The target is a bacterial DUF309 domain-containing protein.

Target sequence: MLNLAVPPWNALARGADLFNRGLHFDAHEVWEELWLELEDEPRLFVQGLIQLAAAGHKAFVQHQPRGCVKLLRSALEKLEAAPRDFLGIETRSFLRAVRRMLAEAERWNDGEIAGLHRTLMPRVVLIGPPAVGEE

Starting nanobody (VHH), numbered sequentially along its chain: EVQLQESGGGLVQAGGSLRLSCAASGSISYLFAVGWYRQAPGKQREVVAVIIMGSFTEYVDSVKGRFTISRDNAKNTVYLQMNSLKPEDTAVYYCNVRRVTRDRTQEWGKGTLVTVSS

Here is the predicted structure of the unmutated complex.
Amino acid sequence: MLNLAVPPWNALARGADLFNRGLHFDAHEVWEELWLELEDEPRLFVQGLIQLAAAGHKAFVQHQPRGCVKLLRSALEKLEAAPRDFLGIETRSFLRAVRRMLAEAERWNDGEIAGLHRTLMPRVVLIGPPAVGEE
Amino acid sequence: EVQLQESGGGLVQAGGSLRLSCAASGSISYLFAVGWYRQAPGKQREVVAVIIMGSFTEYVDSVKGRFTISRDNAKNTVYLQMNSLKPEDTAVYYCNVRRVTRDRTQEWGKGTLVTVSS
Repeated sequence: MLNLAVPPWNALARGADLFNRGLHFDAHEVWEELWLELEDEPRLFVQGLIQLAAAGHKAFVQHQPRGCVKLLRSALEKLEAAPRDFLGIETRSFLRAVRRMLAEAERWNDGEIAGLHRTLMPRVVLIGPPAVGEE
Repeated sequence: EVQLQESGGGLVQAGGSLRLSCAASGSISYLFAVGWYRQAPGKQREVVAVIIMGSFTEYVDSVKGRFTISRDNAKNTVYLQMNSLKPEDTAVYYCNVRRVTRDRTQEWGKGTLVTVSS
């Protein structure tokens, strides 16, 4: 039985590991290399993940609420287009976490709170790819 | 749930060409993988060509340079262009889609017969 490699999913998973560890710039870099090779809806979704990582960097490294809000809004537009369970991500719970972070980021930008807690960052939990080339 | 219908099979002389189509009942642009498999009489079904994550293509070695997989997301259709056909390409060709989900991880078409004669 021929089992063809799935290199693009490996890059997605590596970026998710970095992202979940709080290494948002590194996750951004890994996902951007993947994004360059993608087309269509997978490309759009990964672009949303890249923007979410950039928003984390804006929030926790650069402390820039306006940029954080803009990036979160752009990310959410792209991520919301995906169906449930896209690319191994359970998108309903993931999107709820992104929306929660955006709501708090908007309050931060409006001066209602002084910053964001890192616990507001969504986690990217992957189920893992199905085998390709098997029955 | 996505239903798949293959077409374009038939009888062709060695060296000839055929184009297979797989019409899907729903969007294929969100699927993890779409592809073509084949089963010759008395053999196990084998992968022929796949598109992974929309843009990464893989082929079994025996068809590289002769077969091209493509898709048209607007028509929910996957194609297999088969050139320089050989008698060993004779098989029933199946369309397949795969998901990364907890249920319905794959769907199969009913197949289309390709016969390549000398």

All structures and binding effects described here are computed predictions rather than measurements.

If you make S29->N and Y30->T in this binder, predicted binding to the target goes down. In the starting CDR1, S29 hydrogen-bonds to target E41, and Y30 rests against target P83 and F86. Threonine probably cannot replace that broad aromatic surface, but the variant has no reliable modelled position from which to judge. The starting design stays.

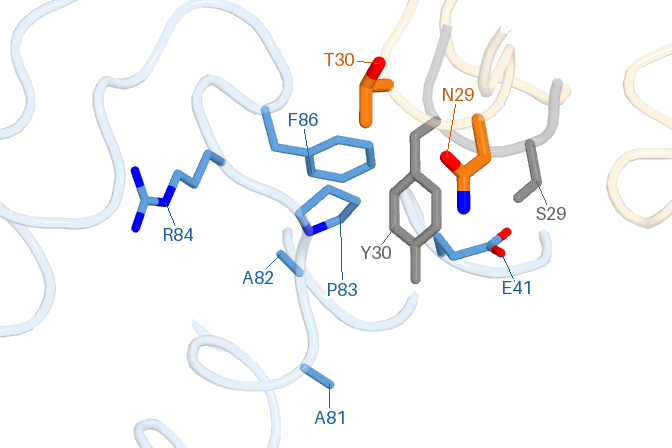
S29->N and Y30->T near target E41, P83 and F86, with old side chains gray, new ones orange and target residues blue. The close-ups each come from a single predicted structure, whose polar contacts are dashed; the discussion ignores those that don't recur across predictions.

Here V50->F with I52->A lowers predicted binding. In CDR2, V50 touches target V132 and I52 touches target V6. Phenylalanine may crowd its site while alanine leaves a gap, although the variant cannot be placed with confidence. Neither substitution is kept.

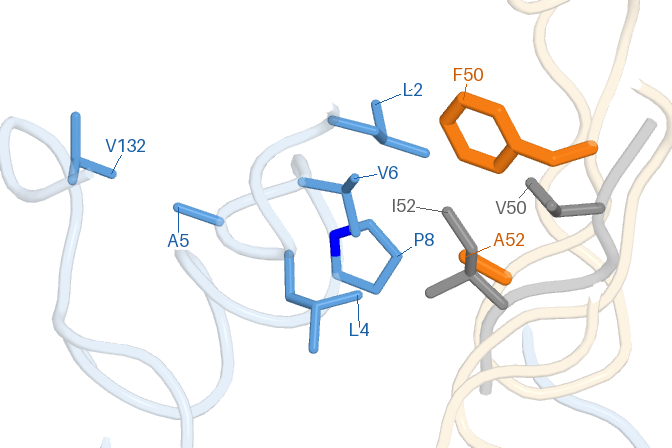
V50->F and I52->A beside target L4, V6 and V132.

The combination F32->Y, R98->M and V100->L is a large predicted gain for binding. In CDR1, Y32 keeps a ring against target W9 and P129 and adds a hydrogen bond to the backbone of target L4. In CDR3, M98 trades arginine's hydrogen bonds to the target backbone at A131 and E134 for nonpolar contact with target L4 and P130. L100, longer than valine, reaches target W9 while staying against G88 and P129.

Framework residues Y37 and R45 lose their contacts with target G133 and E135. A better fit around target L4 and W9 plausibly outweighs this, though no single substitution can take the credit. This becomes the best design so far.

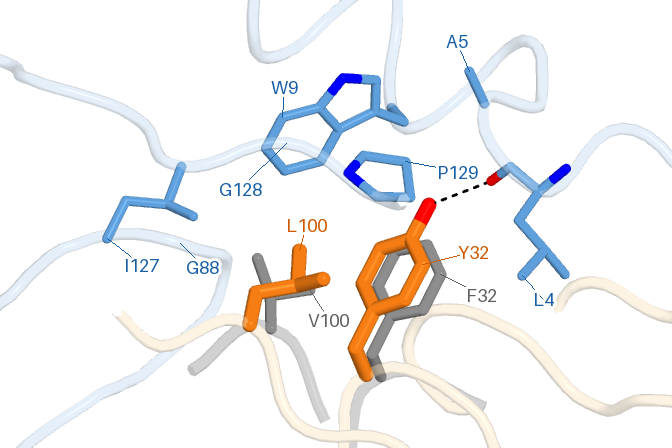
F32->Y and V100->L among target L4, W9, G88 and P129.

After Y30->E and S55->R, the binder is expected to show a large loss in affinity relative to the best design so far. E30 gives up tyrosine's contact with target F86 and brings a negative charge close to target E41. In CDR2, R55 forms a salt bridge with target E39 and a hydrogen bond to the backbone of target E37. These look favorable, so the cost may lie in repulsion and lost packing at position 30. Both substitutions are dropped.

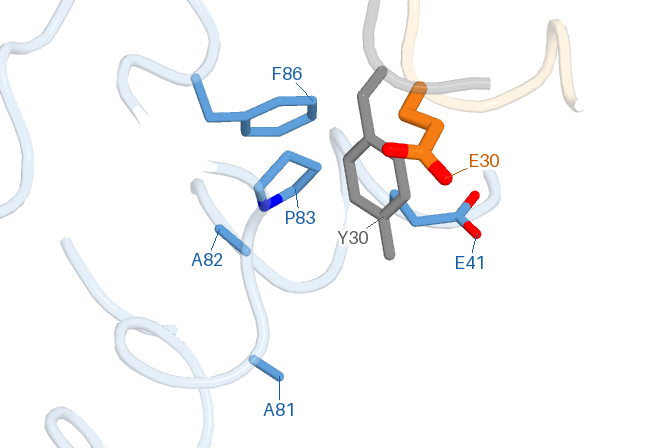
Y30->E beside target E41, P83 and F86.

It seems from the prediction that S29->T and G54->V, when placed in the best design so far, are strongly unfavorable to binding. S29 only grazes target E41, G54 has no consistent partner, and the variant's placement is uncertain, so contacts do not explain the loss. CDR2 may need glycine's backbone freedom at position 54. The pair is discarded.

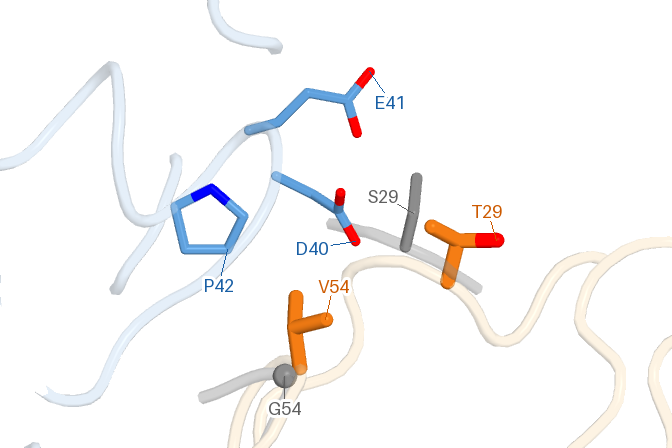
S29->T and G54->V near target D40, E41 and P42.

The predicted consequence of M53->L and F56->Y is weakened binding. Y56 extends this CDR2 position's contact from target P8 to V6 and P7. However, L53 retains only target P8, whereas methionine also reaches W9 and L87. The long, flexible methionine may fit this hydrophobic patch better than branched leucine. Neither change is carried forward.

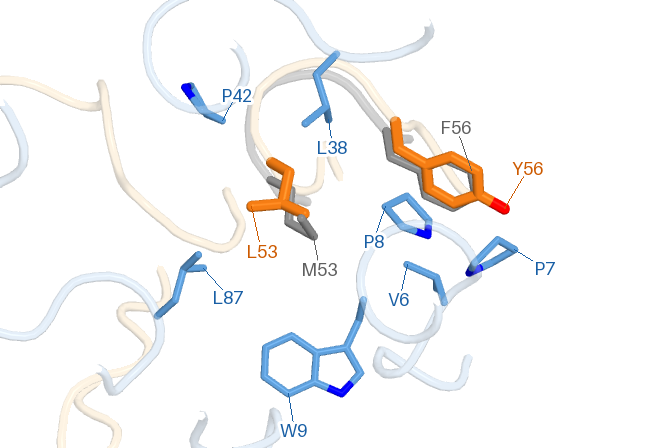
M53->L and F56->Y with target V6, P7, P8, W9 and L87.

If you make S29->L and S55->D, predicted binding goes down sharply. Binder S29 lies at the edge of target E41, and S55 sits against target E39. No dependable arrangement emerges for the variant, but a greasy leucine near one glutamate and a negative aspartate near the other would both be poor chemical matches. The serines stay.

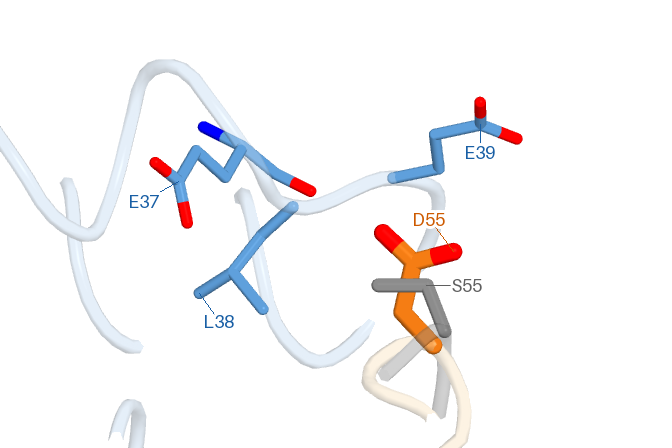
S55->D beside target E37, L38 and E39.

Here S55->T with F56->W raises predicted binding. T55 keeps the contact with target E39, while the larger ring system of W56 spreads from target P8 across V6 and P7. In CDR1, S29 gains a hydrogen bond to target E41, and Y30 to the backbone of target A81.

Broader aromatic packing is a plausible benefit. Y56 reaches the same residues in an earlier, weaker design, but that design also lacks M53. The variant with T55 and W56 becomes the best design so far.

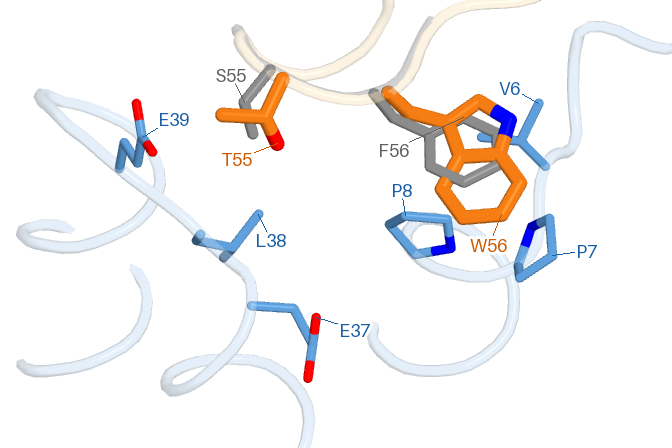
S55->T and F56->W with target V6, P7, P8 and E39.

The combination Y32->M, E58->M and Y59->L is a large predicted loss for binding. Before the change, E58 touches target L2 and Y59 only brushes it, whereas Y32 bonds to the target L4 backbone and lies against W9 and P129. Methionine has neither tyrosine's ring nor its hydroxyl, which makes position 32 the likeliest cause, though the variant's modelled complex is too uncertain to confirm it. All are dropped.

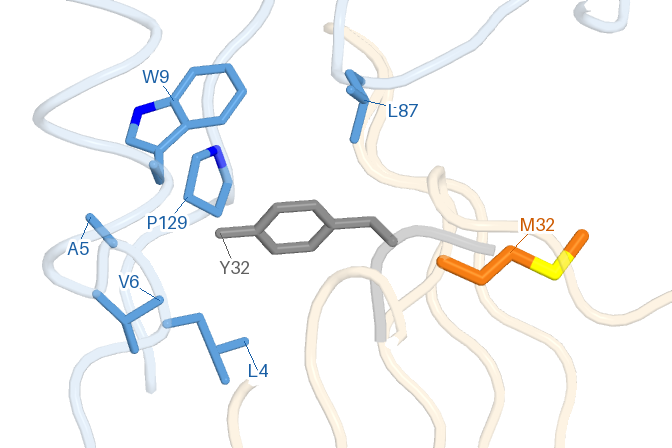
Y32->M near target L4, W9 and P129, with the variant overlaid on the earlier design's pose.

After E58->Y and L100->N, the binder is expected to lose affinity relative to the best design so far. Y58 touches target L2, as glutamate does. N100, however, leaves leucine's site on target W9, G88, G128 and P129 and only skims R84 and D85. A polar amide appears ill suited to that largely nonpolar site. The pair is not kept.

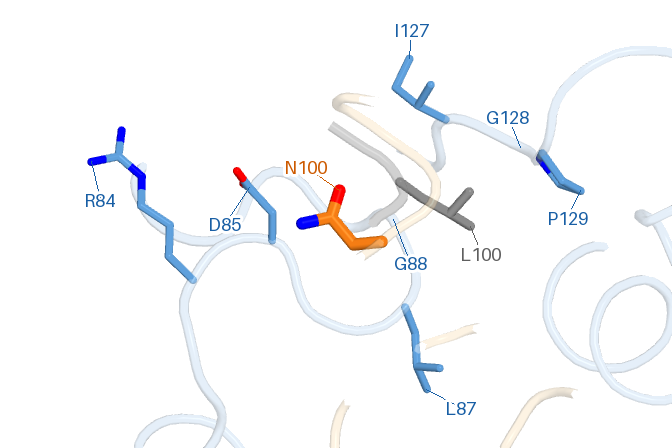
L100->N among target R84, D85, G88, G128 and P129.

It seems that Y32->F and W56->F, which restore the starting residues, are strongly unfavorable to predicted binding. F32 still contacts target L4, W9 and P129, but without a hydroxyl it loses the backbone hydrogen bond. F56 keeps target P8 and exchanges V6 and P7 for E37 and L38, while binder M53 loses target W9. The hydroxyl, the larger ring or both probably matter, and Y32 and W56 remain.

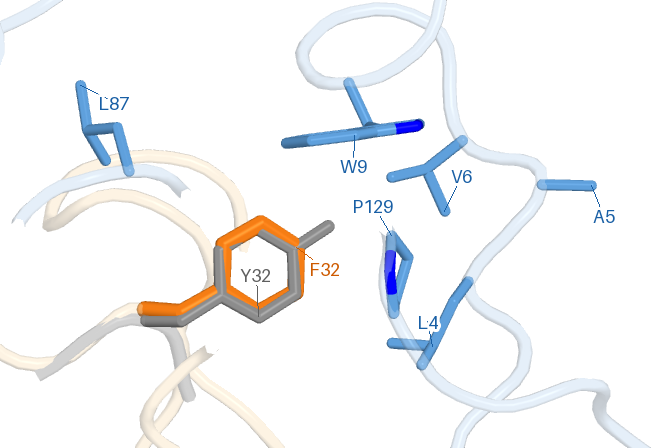
Y32->F beside target L4, W9 and P129.

The predicted consequence of Y32->I and L100->W is greatly weakened binding. I32 loses the hydrogen bond and ring packing, and scarcely reaches target L4 and L87. W100 covers leucine's site and extends to target L4, L87 and P130, but the binder shifts: T55 leaves target E39, M98 leaves target L4, and T101 leaves target D85. Wider contact at one position apparently cannot offset these losses. The design is set aside.

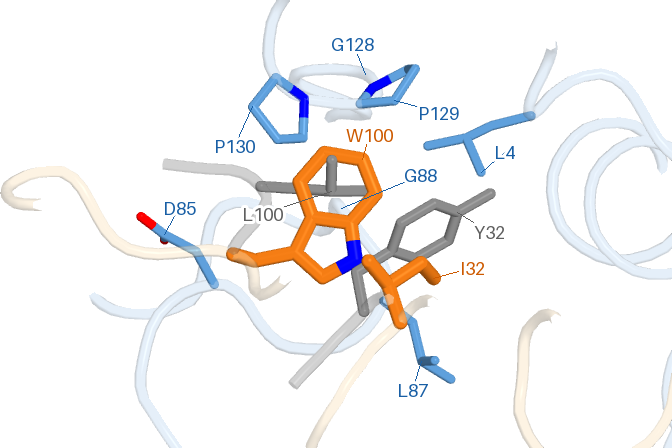
Y32->I and L100->W among target L4, L87, G88, P129 and P130.

If you make T55->R and L100->G, predicted binding goes down steeply. R55 swaps contact with target E39 for a hydrogen bond to the target E37 backbone. G100, lacking a side chain, makes no lasting contact. The binder moves, and its T101 takes up contact with target W9 and G128, seemingly a poor replacement for leucine. Neither substitution is retained.

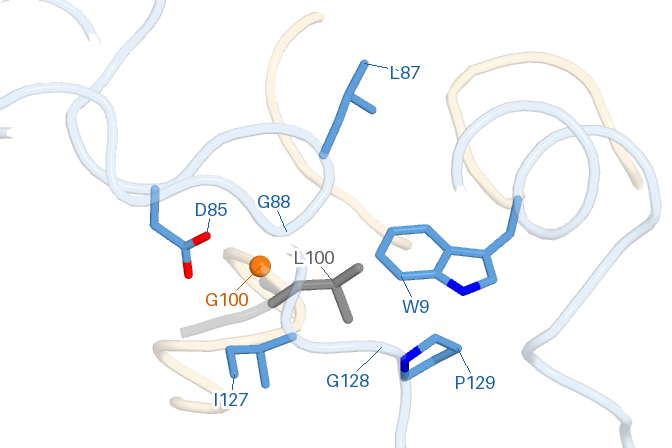
L100->G near target W9, G88, G128 and P129.

Here L31->A with E58->G raises predicted binding. Neither leucine nor alanine at CDR1 position 31 consistently touches the target, and G58 keeps only a trace of glutamate's contact with target L2. Binder T55 gains target L38, while S29 and Y30 lose their hydrogen bonds. These contacts do not explain the gain; smaller side chains may let the loops settle, or removing a negative charge may suit this acidic target. This becomes the best design so far.

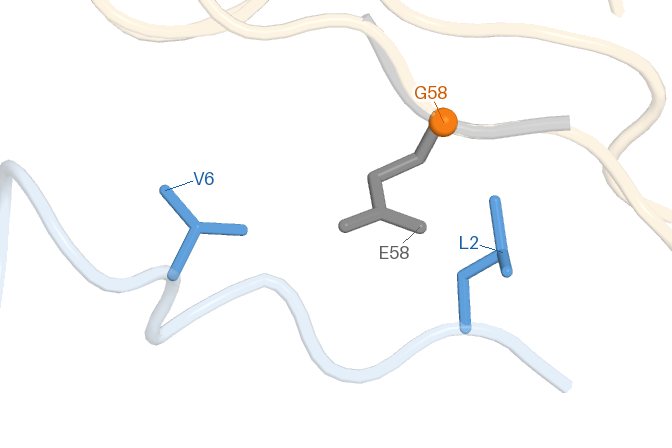
E58->G beside target L2 and V6.

The pair Y32->N and Y59->W is a large predicted loss for binding. Y59 has only marginal contact with target L2, but Y32 links the target L4 backbone with W9 and P129. Asparagine can form hydrogen bonds, yet is probably too short to span this site. The variant has no trustworthy placement, and the bulk of W59 could also contribute. Both are discarded.

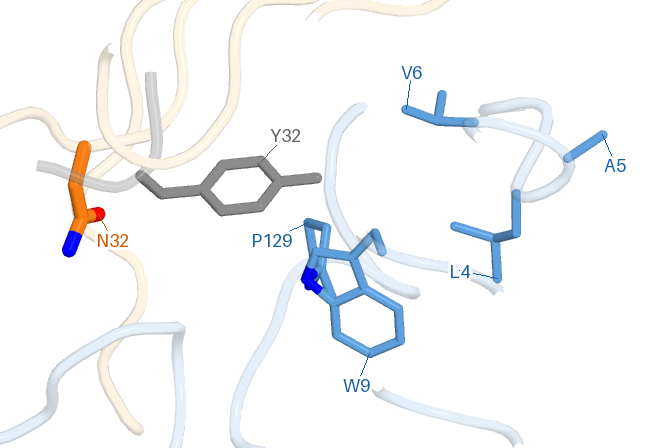
Y32->N near target L4, W9 and P129.

After I52->L, G58->R and M98->V, the binder is expected to show a large loss in affinity relative to the best design so far. L52 touches target P8 in place of L4 and V6, the shorter V98 keeps target P130 but loses L4, and R58 lies against target L2. The binder shifts, taking M53 off target W9 and W56 off target V6. A looser hold on the target's N-terminal segment is the likely cause, and the substitutions are not kept.

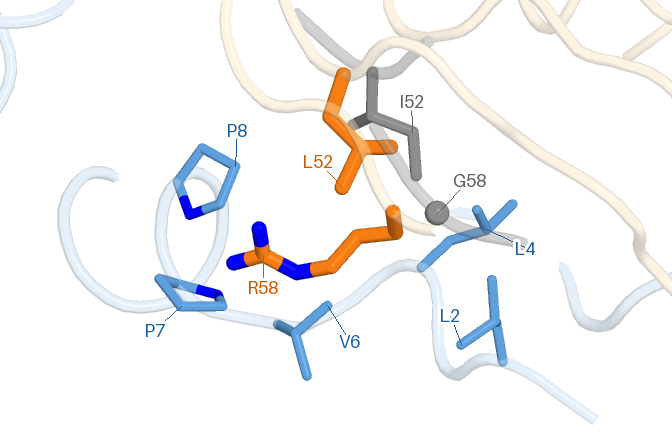
I52->L and G58->R along target L2, L4, V6 and P8.

The best design overall carries L31->A, F32->Y, S55->T, F56->W, E58->G, R98->M and V100->L. It is predicted to bind far better than the starting nanobody, and its interface is modelled with confidence.

Final sequence: EVQLQESGGGLVQAGGSLRLSCAASGSISYAYAVGWYRQAPGKQREVVAVIIMGTWTGYVDSVKGRFTISRDNAKNTVYLQMNSLKPEDTAVYYCNVMRLTRDRTQEWGKGTLVTVSS

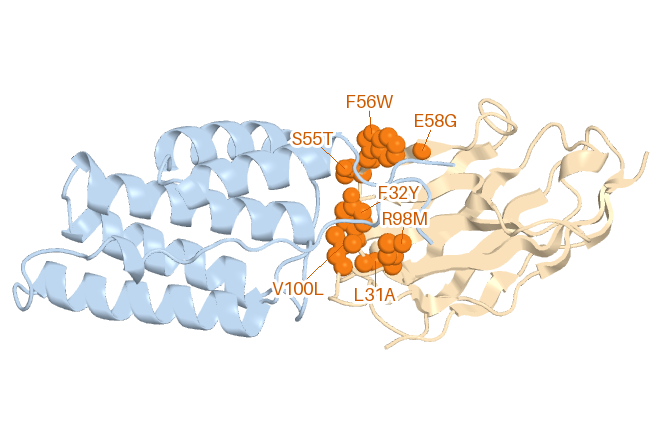
The final complex, with the target pale blue, the binder pale orange and side chains that differ from the start as orange spheres.

The predictions favor a binder that covers the target's hydrophobic N-terminal segment, from L2 to W9, together with nearby L87, G88, P129 and P130. Tyrosine suits binder position 32, offering a ring to target W9 and P129 and a hydrogen bond to the L4 backbone. CDR3 does best with medium-sized nonpolar side chains, M98 and L100. In CDR2, the preferred set is branched I52 on target L4 and V6, flexible M53 reaching target W9 and L87, and broad W56 across target V6 to P8. Around this core, the predictions favor an aromatic residue at binder position 30, a small neutral one at 55, and little bulk at 31, 54 and 58.

They disfavor replacing binder Y32, making position 100 polar, tiny or very bulky, shortening the methionines at 53 and 98, and placing acidic side chains beside target E39 or E41. Because every design changes several residues together, each of these preferences is an inference from combinations.